Researcher: The target is the fucolectin tachylectin-4 pentraxin-1 domain-containing protein from Euteleosteomorpha, possibly a single domain of it.

Target sequence: FLFLYFFFLNVSYTGYPLPNVALKGEATQSSTLSFATASKAIDGRRNSFYSDGFCSHTAKDETNPWWRVDLQRSFTITAVKVTNRGDCCAERLDGAEIRIGNSLENNGNNNPRCASISHINAGKTYTFQCDGGSMEGRFVNVFLPGQKKTLTLCEVEVYAAPQNGNQNPR

Starting nanobody, numbered sequentially along its chain: EVQLVESGGGLVQPGGSLRLSCAASGYILGIIIMGWYRQAPGKGREFVAAINWDGKTFYADSVKGRFTISRDNSKNTVYLQMNSLRAEDTAVYYCAAEGDSSTIPFYWGQGTQVTVSS

Modelled complex:
Amino acid sequence: FLFLYFFFLNVSYTGYPLPNVALKGEATQSSTLSFATASKAIDGRRNSFYSDGFCSHTAKDETNPWWRVDLQRSFTITAVKVTNRGDCCAERLDGAEIRIGNSLENNGNNNPRCASISHINAGKTYTFQCDGGSMEGRFVNVFLPGQKKTLTLCEVEVYAAPQNGNQNPR
Amino acid sequence: EVQLVESGGGLVQPGGSLRLSCAASGYILGIIIMGWYRQAPGKGREFVAAINWDGKTFYADSVKGRFTISRDNSKNTVYLQMNSLRAEDTAVYYCAAEGDSSTIPFYWGQGTQVTVSS
Repeated sequence: FLFLYFFFLNVSYTGYPLPNVALKGEATQSSTLSFATASKAIDGRRNSFYSDGFCSHTAKDETNPWWRVDLQRSFTITAVKVTNRGDCCAERLDGAEIRIGNSLENNGNNNPRCASISHINAGKTYTFQCDGGSMEGRFVNVFLPGQKKTLTLCEVEVYAAPQNGNQNPR
Repeated sequence: EVQLVESGGGLVQPGGSLRLSCAASGYILGIIIMGWYRQAPGKGREFVAAINWDGKTFYADSVKGRFTISRDNSKNTVYLQMNSLRAEDTAVYYCAAEGDSSTIPFYWGQGTQVTVSS
């Protein structure tokens, strides 16, 4: 009786992720087309209209373009949400990699892979949970390997495990 | 398929003004942004200003408050009014157009020289 009650209570109290920690981050990217700076992807809006100034955009036809947010400190990251461009060109994001870690070697693109983006429908937001579970990282990259690539991101959201005052990494 | 023709470049003294024009012709139905880039000798092309089809404007920080982009839809023409010109504004200015499809290329004009000489 009591341990059944205890099981139900424990399931009910499983934690929720922290709010989007990318909002206070600093974004950079490999190149910038026109007005579409990297910070457009962390402005807190899932508006997918690049032509209205809501998305980041690299130069067209770049080799290995990337986008990165510096979260300013390391987090235990549990999910990343990505909003794709909705006013055209949704296929351009196909094959991108979400990389998470604490290194800036190769602009952060050598950090461990959290997930691959096979496809995000135009204007939609997909949630990516890392393949091996949560990952520690200060830097979150969206990396699009290959030649003649163009990287457009309308929002990137980063969610982390609750901070319970625990400083013991286990 | 889309042709962009710039005009209005020239030689001007510091503090002067020039107005650049870019006329678009051909199959322009899919063009969603028109704008201006510039390239100084030995440097890459840099963004200057853009206007989308709804008339929203965007400017590089280095030109904000001095340059004004506008559009005349009846002539399919985009203008760049350049005021308070400085020596560092010396460059070839390129009109550019961006489409709404991955199959529509980014279009460039041939460029027009702007020289600000002291």

All structures and binding outcomes here are computed predictions, with no measurements behind them.

In the first trial, does the binder with Gly99Asp bind more tightly or more loosely?

Modeller: More loosely, by prediction. Gly99, in CDR3, has no steady contact with the target, and the aspartate variant cannot be placed with confidence. No particular contact explains the loss. The starting design remains the parent sequence.

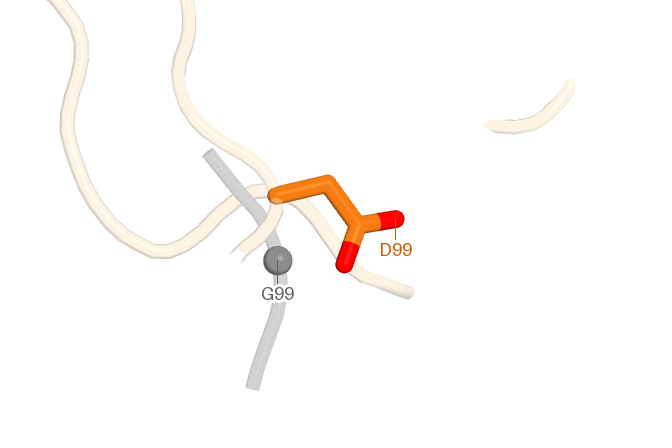
Gly99Asp, with no target residue near enough to draw; close-ups show old side chains in gray, new ones in orange and target residues in blue. Only one of the repeated predictions is pictured each time, with dashes for its possible hydrogen bonds; some don't hold up in repeat predictions, and the text doesn't count them.

Researcher: Should I worry that Thr103Pro + Phe106Asn might wreck binding?

Modeller: Binding is predicted to worsen. In CDR3, Thr103 has no steady contact, while Phe106 lies against the target's Leu33. The variant has no reliable pose, and neither replacement can be singled out. Both are dropped.

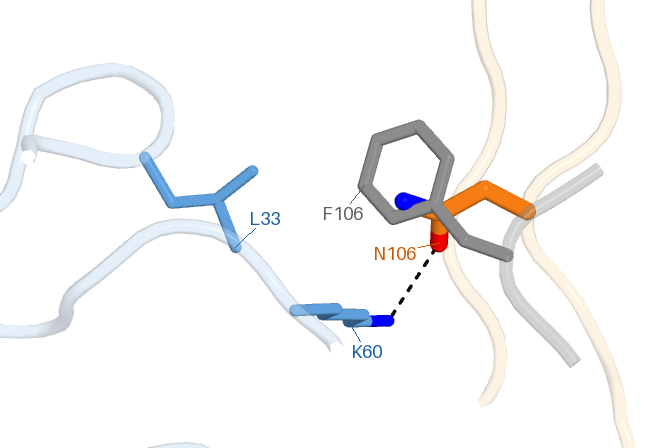
Phe106Asn with target Leu33 and Lys60.

Researcher: Should I expect Asp100Pro to leave binding intact, or change it?

Modeller: Expect a change for the worse. Asp100 in CDR3 only grazes target Asp87 and Cys88, yet with proline the binder's placement becomes uncertain. Proline removes a charge and restricts the backbone, and either might matter. Aspartate stays.

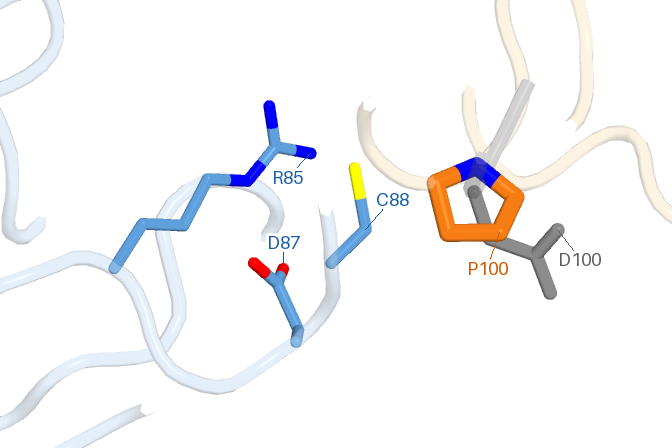
Asp100Pro, overlaid on the parent pose, with target Arg85, Asp87 and Cys88.

Researcher: Can the Phe58Gln variant out-bind the parent sequence?

Modeller: No, it is predicted to fall short. Phe58 in CDR2 rests against target Phe35, Asp52 and Gly53. Polar, flexible glutamine probably cannot cover that surface as a flat aromatic ring does, and no dependable pose emerges. Phenylalanine stays.

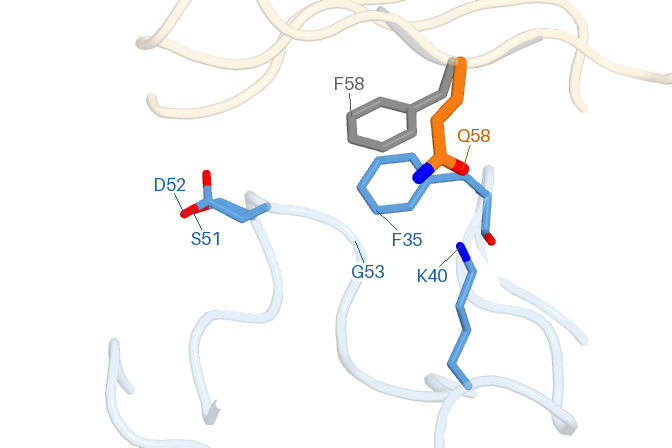
Phe58Gln, overlaid on the parent pose, with target Phe35, Ser51, Asp52 and Gly53.

Researcher: Does Ile28Thr + Gly99Asp + Ser101Arg + Pro105Asp reduce the binder's hold?

Modeller: No, the predicted hold becomes far firmer, and this is the new parent sequence. Position 28 in CDR1 has no steady contact either way. In CDR3, Asp99 now hydrogen-bonds through its backbone to target Lys60. Arg101 packs against target Cys88, which the serine merely brushed. Where Pro105 hardly reached Lys60, Asp105 hydrogen-bonds to its backbone and leans on target Leu33.

Elsewhere, the binder's Glu98 gains packing and a salt bridge with Lys60, and its Ile32 meets target Tyr50, although Ser102 loses a hydrogen bond to target Glu91. The loop seems to settle around Lys60, but no single replacement can take the credit. Gly99Asp lost on its own, so its effect may depend on its neighbours.

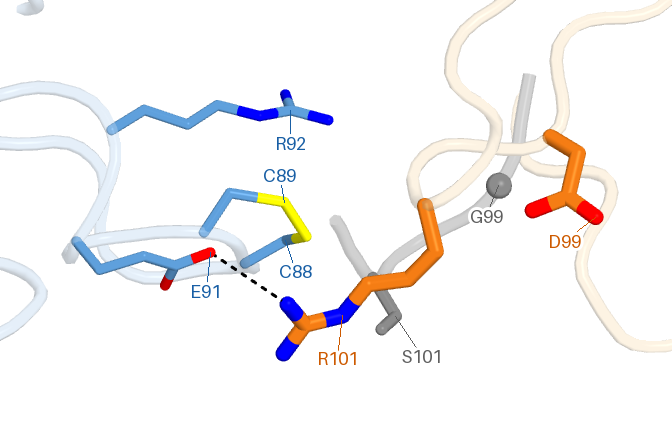
Ser101Arg and Gly99Asp with target Cys88, Cys89, Glu91 and Arg92.

Researcher: Would you expect Ala50Tyr to destabilise the complex?

Modeller: Yes, it is likely to be greatly destabilised. The small Ala50 of CDR2 sits against target Phe35, as do the binder's Ile33, Phe47 and Phe58. Tyrosine probably crowds the space that the target's ring occupies, and the variant finds no convincing pose. Alanine stays.

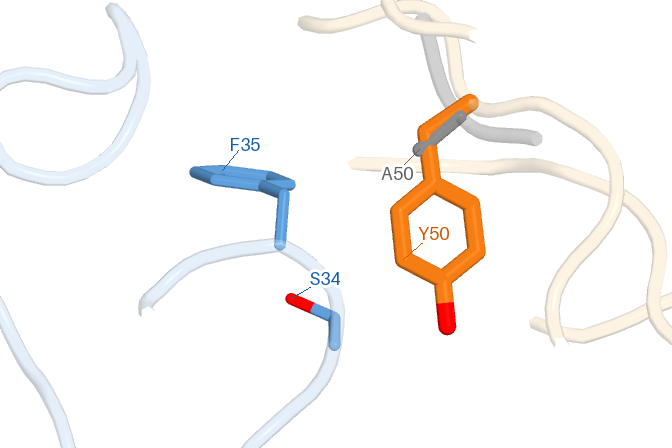
Ala50Tyr with target Ser34 and Phe35.

Researcher: Is binding tighter or looser with Asp105Met?

Modeller: Far looser, the prediction says. Asp105 touches target Leu33 and hydrogen-bonds to the backbone of Lys60. Methionine might suit a leucine neighbour, but it is a poor substitute for a carboxylate as a hydrogen-bond acceptor, which may be why the pose becomes unreliable. Aspartate stays.

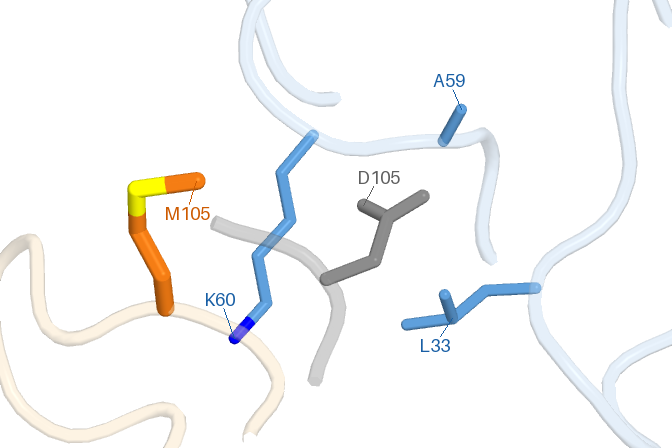
Asp105Met, overlaid on the parent pose, with target Leu33, Ala59 and Lys60.

Researcher: Is Ala50Arg + Asn52Tyr + Thr103Ser + Phe106Tyr cause for worry?

Modeller: Yes, binding is predicted to worsen sharply, with no trustworthy pose. In the parent sequence, Asn52 of CDR2 hydrogen-bonds to target Asp52 and the backbone of Ser51. Ala50, Thr103 and Phe106 touch target Phe35, Asp61 and Leu33, respectively. Bulk at 50 and disrupted bonds at 52 are plausible causes, though neither is isolated. Nothing is kept.

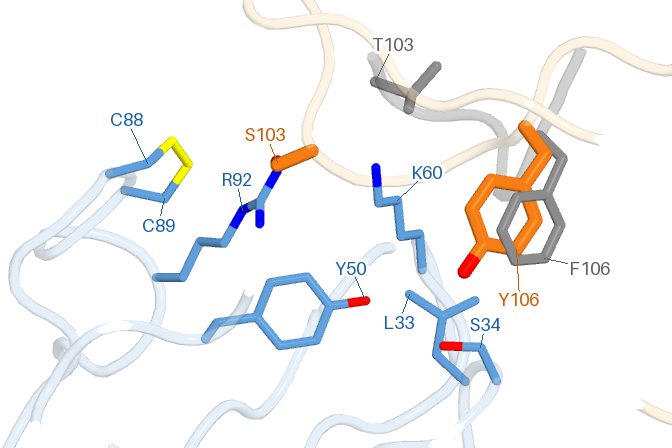
Phe106Tyr and Thr103Ser, overlaid on the parent pose, with target residues including Leu33, Tyr50 and Lys60.

Researcher: Does Thr57Arg + Thr103Pro leave binding intact, or change it?

Modeller: The predicted change is for the better, and both enter the parent sequence. Position 57 in CDR2 makes no steady contact before or after. Thr103 packs against target Asp61, whereas proline only skims Asp61 and Lys60, so these contacts do not explain the gain. Proline may stiffen CDR3 usefully in this version of the loop, but Arg57 could also contribute.

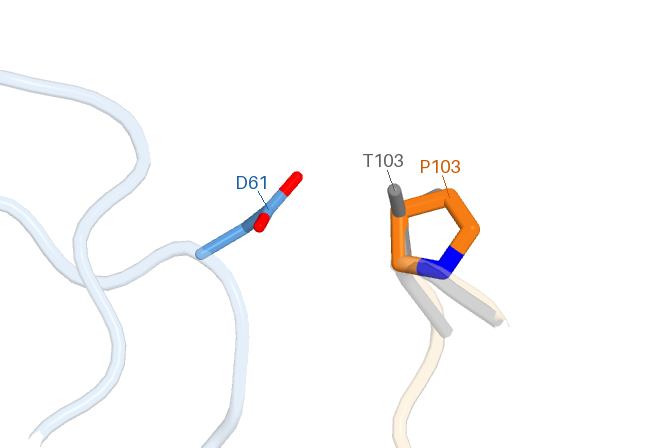
Thr103Pro with target Asp61.

Researcher: Can Asp105Ser out-bind the parent sequence?

Modeller: No, it falls far short in the prediction and is dropped. Serine touches target Lys60 but gives up the aspartate's hydrogen bond to that backbone and its packing on target Leu33 and Ala59. The binder's Asp100 and Arg101 also lose their packing on target Cys88, and Ser102 loses its backbone bond to Lys60. With both methionine and serine losing, I infer that aspartate's reach and charge anchor the wider loop.

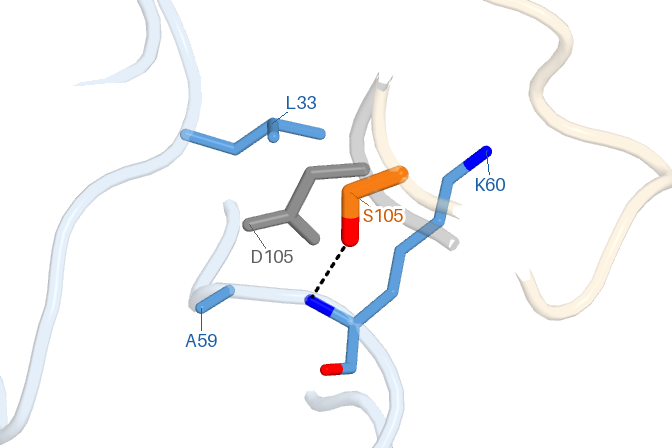
Asp105Ser with target Leu33, Ala59 and Lys60.

Researcher: Does Asp100Glu + Pro103Ala + Ile104Val + Asp105Tyr weaken the hold?

Modeller: Yes, the modelled hold is greatly reduced. By now Asp100 forms a salt bridge with target Arg85, makes backbone hydrogen bonds to Lys60 and Arg92, and packs on Cys88, despite the like-charged Asp87 nearby. The longer glutamate only grazes Asp87 and Cys88, and Tyr105 has no steady contact.

Ala103 gains packing and Val104 a backbone bond with Lys60, but the binder's Glu98 and Asp99 lose their grip on it. The trade appears poor, though the blame cannot be divided. The parent sequence stands.

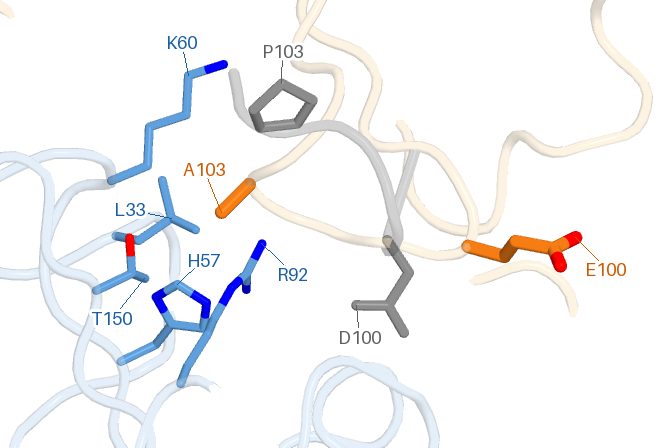
Asp100Glu and Pro103Ala, with the parent overlaid on the new pose, and target residues including Leu33, Lys60 and Arg92.

Researcher: Would Phe106Asn destabilise the complex?

Modeller: No, the complex is likely stabilised, and this becomes the parent sequence. Asparagine scarcely touches target Leu33, where phenylalanine packed, and the binder's Glu98 loses its packing and salt bridge with target Lys60. Those losses do not account for an improvement, but they suggest that neither the ring nor the bridge is essential in this loop. Phe106Asn and Thr103Pro lost together in the starting design, so the surrounding sequence seems to matter.

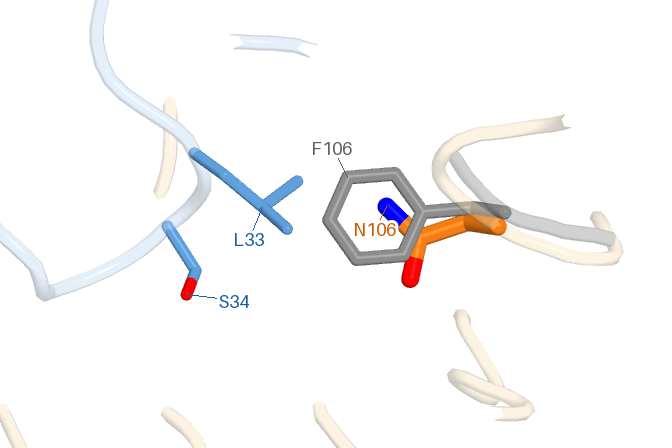
Phe106Asn with target Leu33 and Ser34.

Researcher: Does the Asp100Ser + Pro103Leu variant bind more tightly or more loosely?

Modeller: Much more loosely, as modelled, so both are dropped. Ser100 only brushes target Asp87, Cys88 and Cys89, without the Arg85 salt bridge or the backbone bonds to Lys60 and Arg92. Leu103, like proline, makes only glancing contacts. The binder's Ile32 also loses target Tyr50, Ser102 loses its bond to Lys60, and Asp105 loses Leu33. Removing Asp100 is a plausible cause, although leucine may alter the loop too.

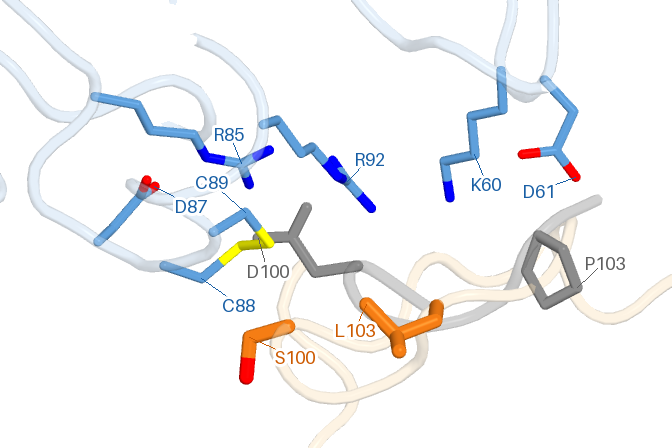
Asp100Ser and Pro103Leu with target Lys60, Asp61, Arg85, Asp87, Cys88, Cys89 and Arg92.

Researcher: Should I worry about Asp99Tyr + Ile104Tyr?

Modeller: Yes, binding is predicted to worsen. Tyr99 keeps the backbone bond to target Lys60, and Tyr104 is as marginal there as isoleucine. The binder's Glu98 regains its Lys60 salt bridge and Asp100 escapes the like charge of target Asp87, but Ser102 loses its backbone bond to Lys60. These mixed changes give no clear explanation, though the two rings may distort the loop. Neither is kept.

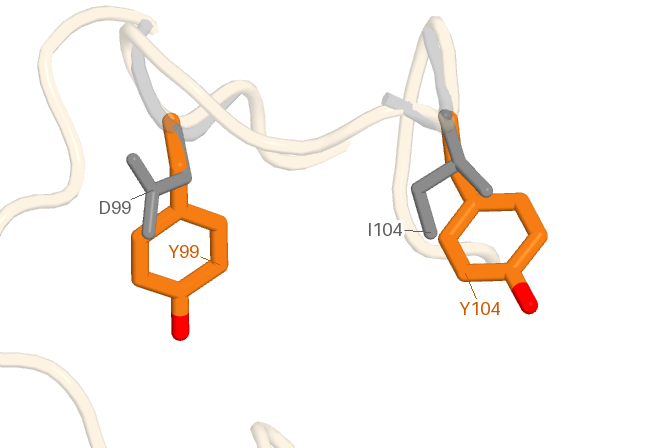
Asp99Tyr and Ile104Tyr, with no target residue near enough to draw.

Researcher: Should I expect Arg101Asn + Asp105Pro to leave binding intact?

Modeller: No, expect it to become far worse, with no credible pose. In the parent sequence, Arg101 lies along target Cys88 and Cys89 and forms a salt bridge with Glu91. Asparagine lacks that length and charge, while restoring proline at 105 removes the carboxylate beside the target's Lys60 backbone. Either could be responsible, and both are dropped.

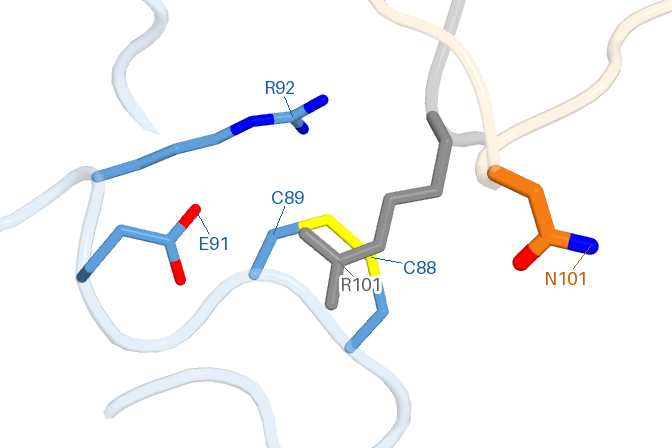
Arg101Asn with target Cys88, Cys89, Glu91 and Arg92.

Researcher: Can Ala50Phe + Lys56His + Glu98Tyr + Pro103Tyr beat the parent sequence?

Modeller: No, it is predicted to fall far short, and its placement is uncertain. The binder's Lys56 in CDR2 packs on target Asp52 and hydrogen-bonds to its backbone, while Glu98 packs on and hydrogen-bonds to target Tyr50. Both are replaced, along with the lightly engaged Pro103. A large side chain at 50 may again crowd target Phe35, but the causes cannot be separated. None is kept.

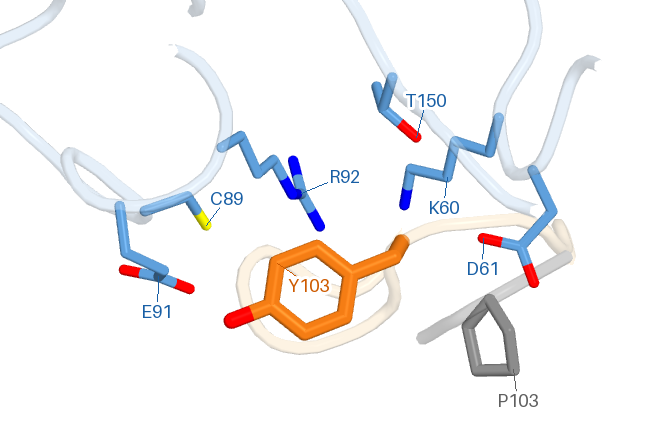
Pro103Tyr, overlaid on the parent pose, with target residues including Lys60, Asp61 and Arg92.

Researcher: Does Ile33Leu + Arg101Tyr + Ile104Val + Asn106Ile reduce the hold?

Modeller: Yes, the predicted hold is much weaker, with no dependable pose. The binder's Ile33 in CDR1 fits against target Phe35, Tyr50 and Ser51, where leucine's different branching may fit less well. Tyr101 cannot reproduce the salt bridge to target Glu91. Ile104 and Asn106 contribute little direct contact. No one replacement is isolated, and the parent sequence stands.

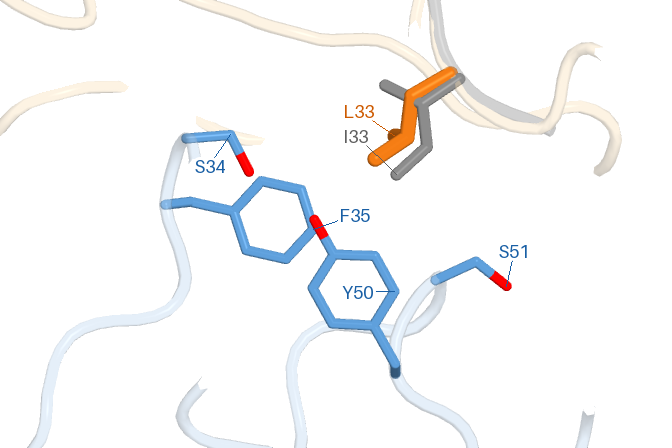
Ile33Leu with target Ser34, Phe35, Tyr50 and Ser51.

Researcher: Which design is best overall?

Modeller: The one carrying Ile28Thr + Thr57Arg + Gly99Asp + Ser101Arg + Thr103Pro + Pro105Asp + Phe106Asn. It is predicted to bind far better than the start, with a confidently modelled interface.

Final sequence: EVQLVESGGGLVQPGGSLRLSCAASGYTLGIIIMGWYRQAPGKGREFVAAINWDGKRFYADSVKGRFTISRDNSKNTVYLQMNSLRAEDTAVYYCAAEDDRSPIDNYWGQGTQVTVSS

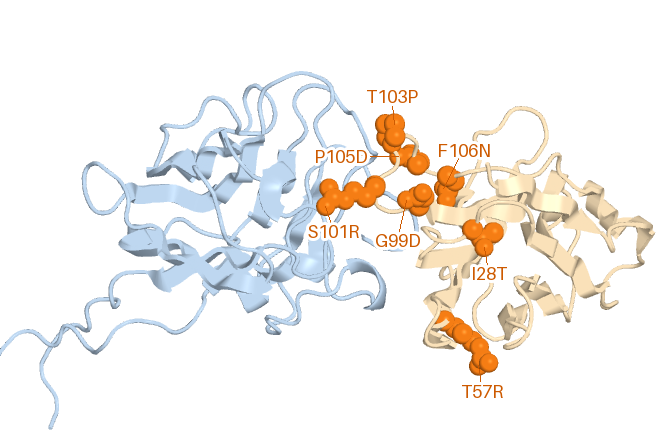
The final complex, with the target pale blue, the binder pale orange and side chains that differ from the start as orange spheres.

Researcher: What does this target want from a binder?

Modeller: The predictions favor nonpolar packing around target Phe35, supplied by the binder's Ile33, framework Phe47, an aromatic Phe58 and a small Ala50. Beside these, the binder's Asn52 and Lys56 hydrogen-bond to the target's Ser51–Asp52 stretch, and Glu98 to Tyr50, though none of those polar residues is tested alone.

In CDR3, they favor a loop whose backbone at 99, 100 and 102 bonds to target Lys60. Aspartate at 105 is the best-supported side chain, bonding to the Lys60 backbone and packing on Leu33 and Ala59. Asp100 pairs with target Arg85, and the long, positive Arg101 reaches across Cys88 and Cys89 to Glu91. Proline at 103 and asparagine at 106 suit this loop despite little contact.

They argue against bulk at binder position 50, losing the ring at 58, and replacing Asp100 or Asp105. Every variant lacking Arg101 after its introduction also loses, though always alongside other changes. Above all, they favor judging CDR3 as a unit, since a replacement that loses in one version of the loop can belong to a better design in another.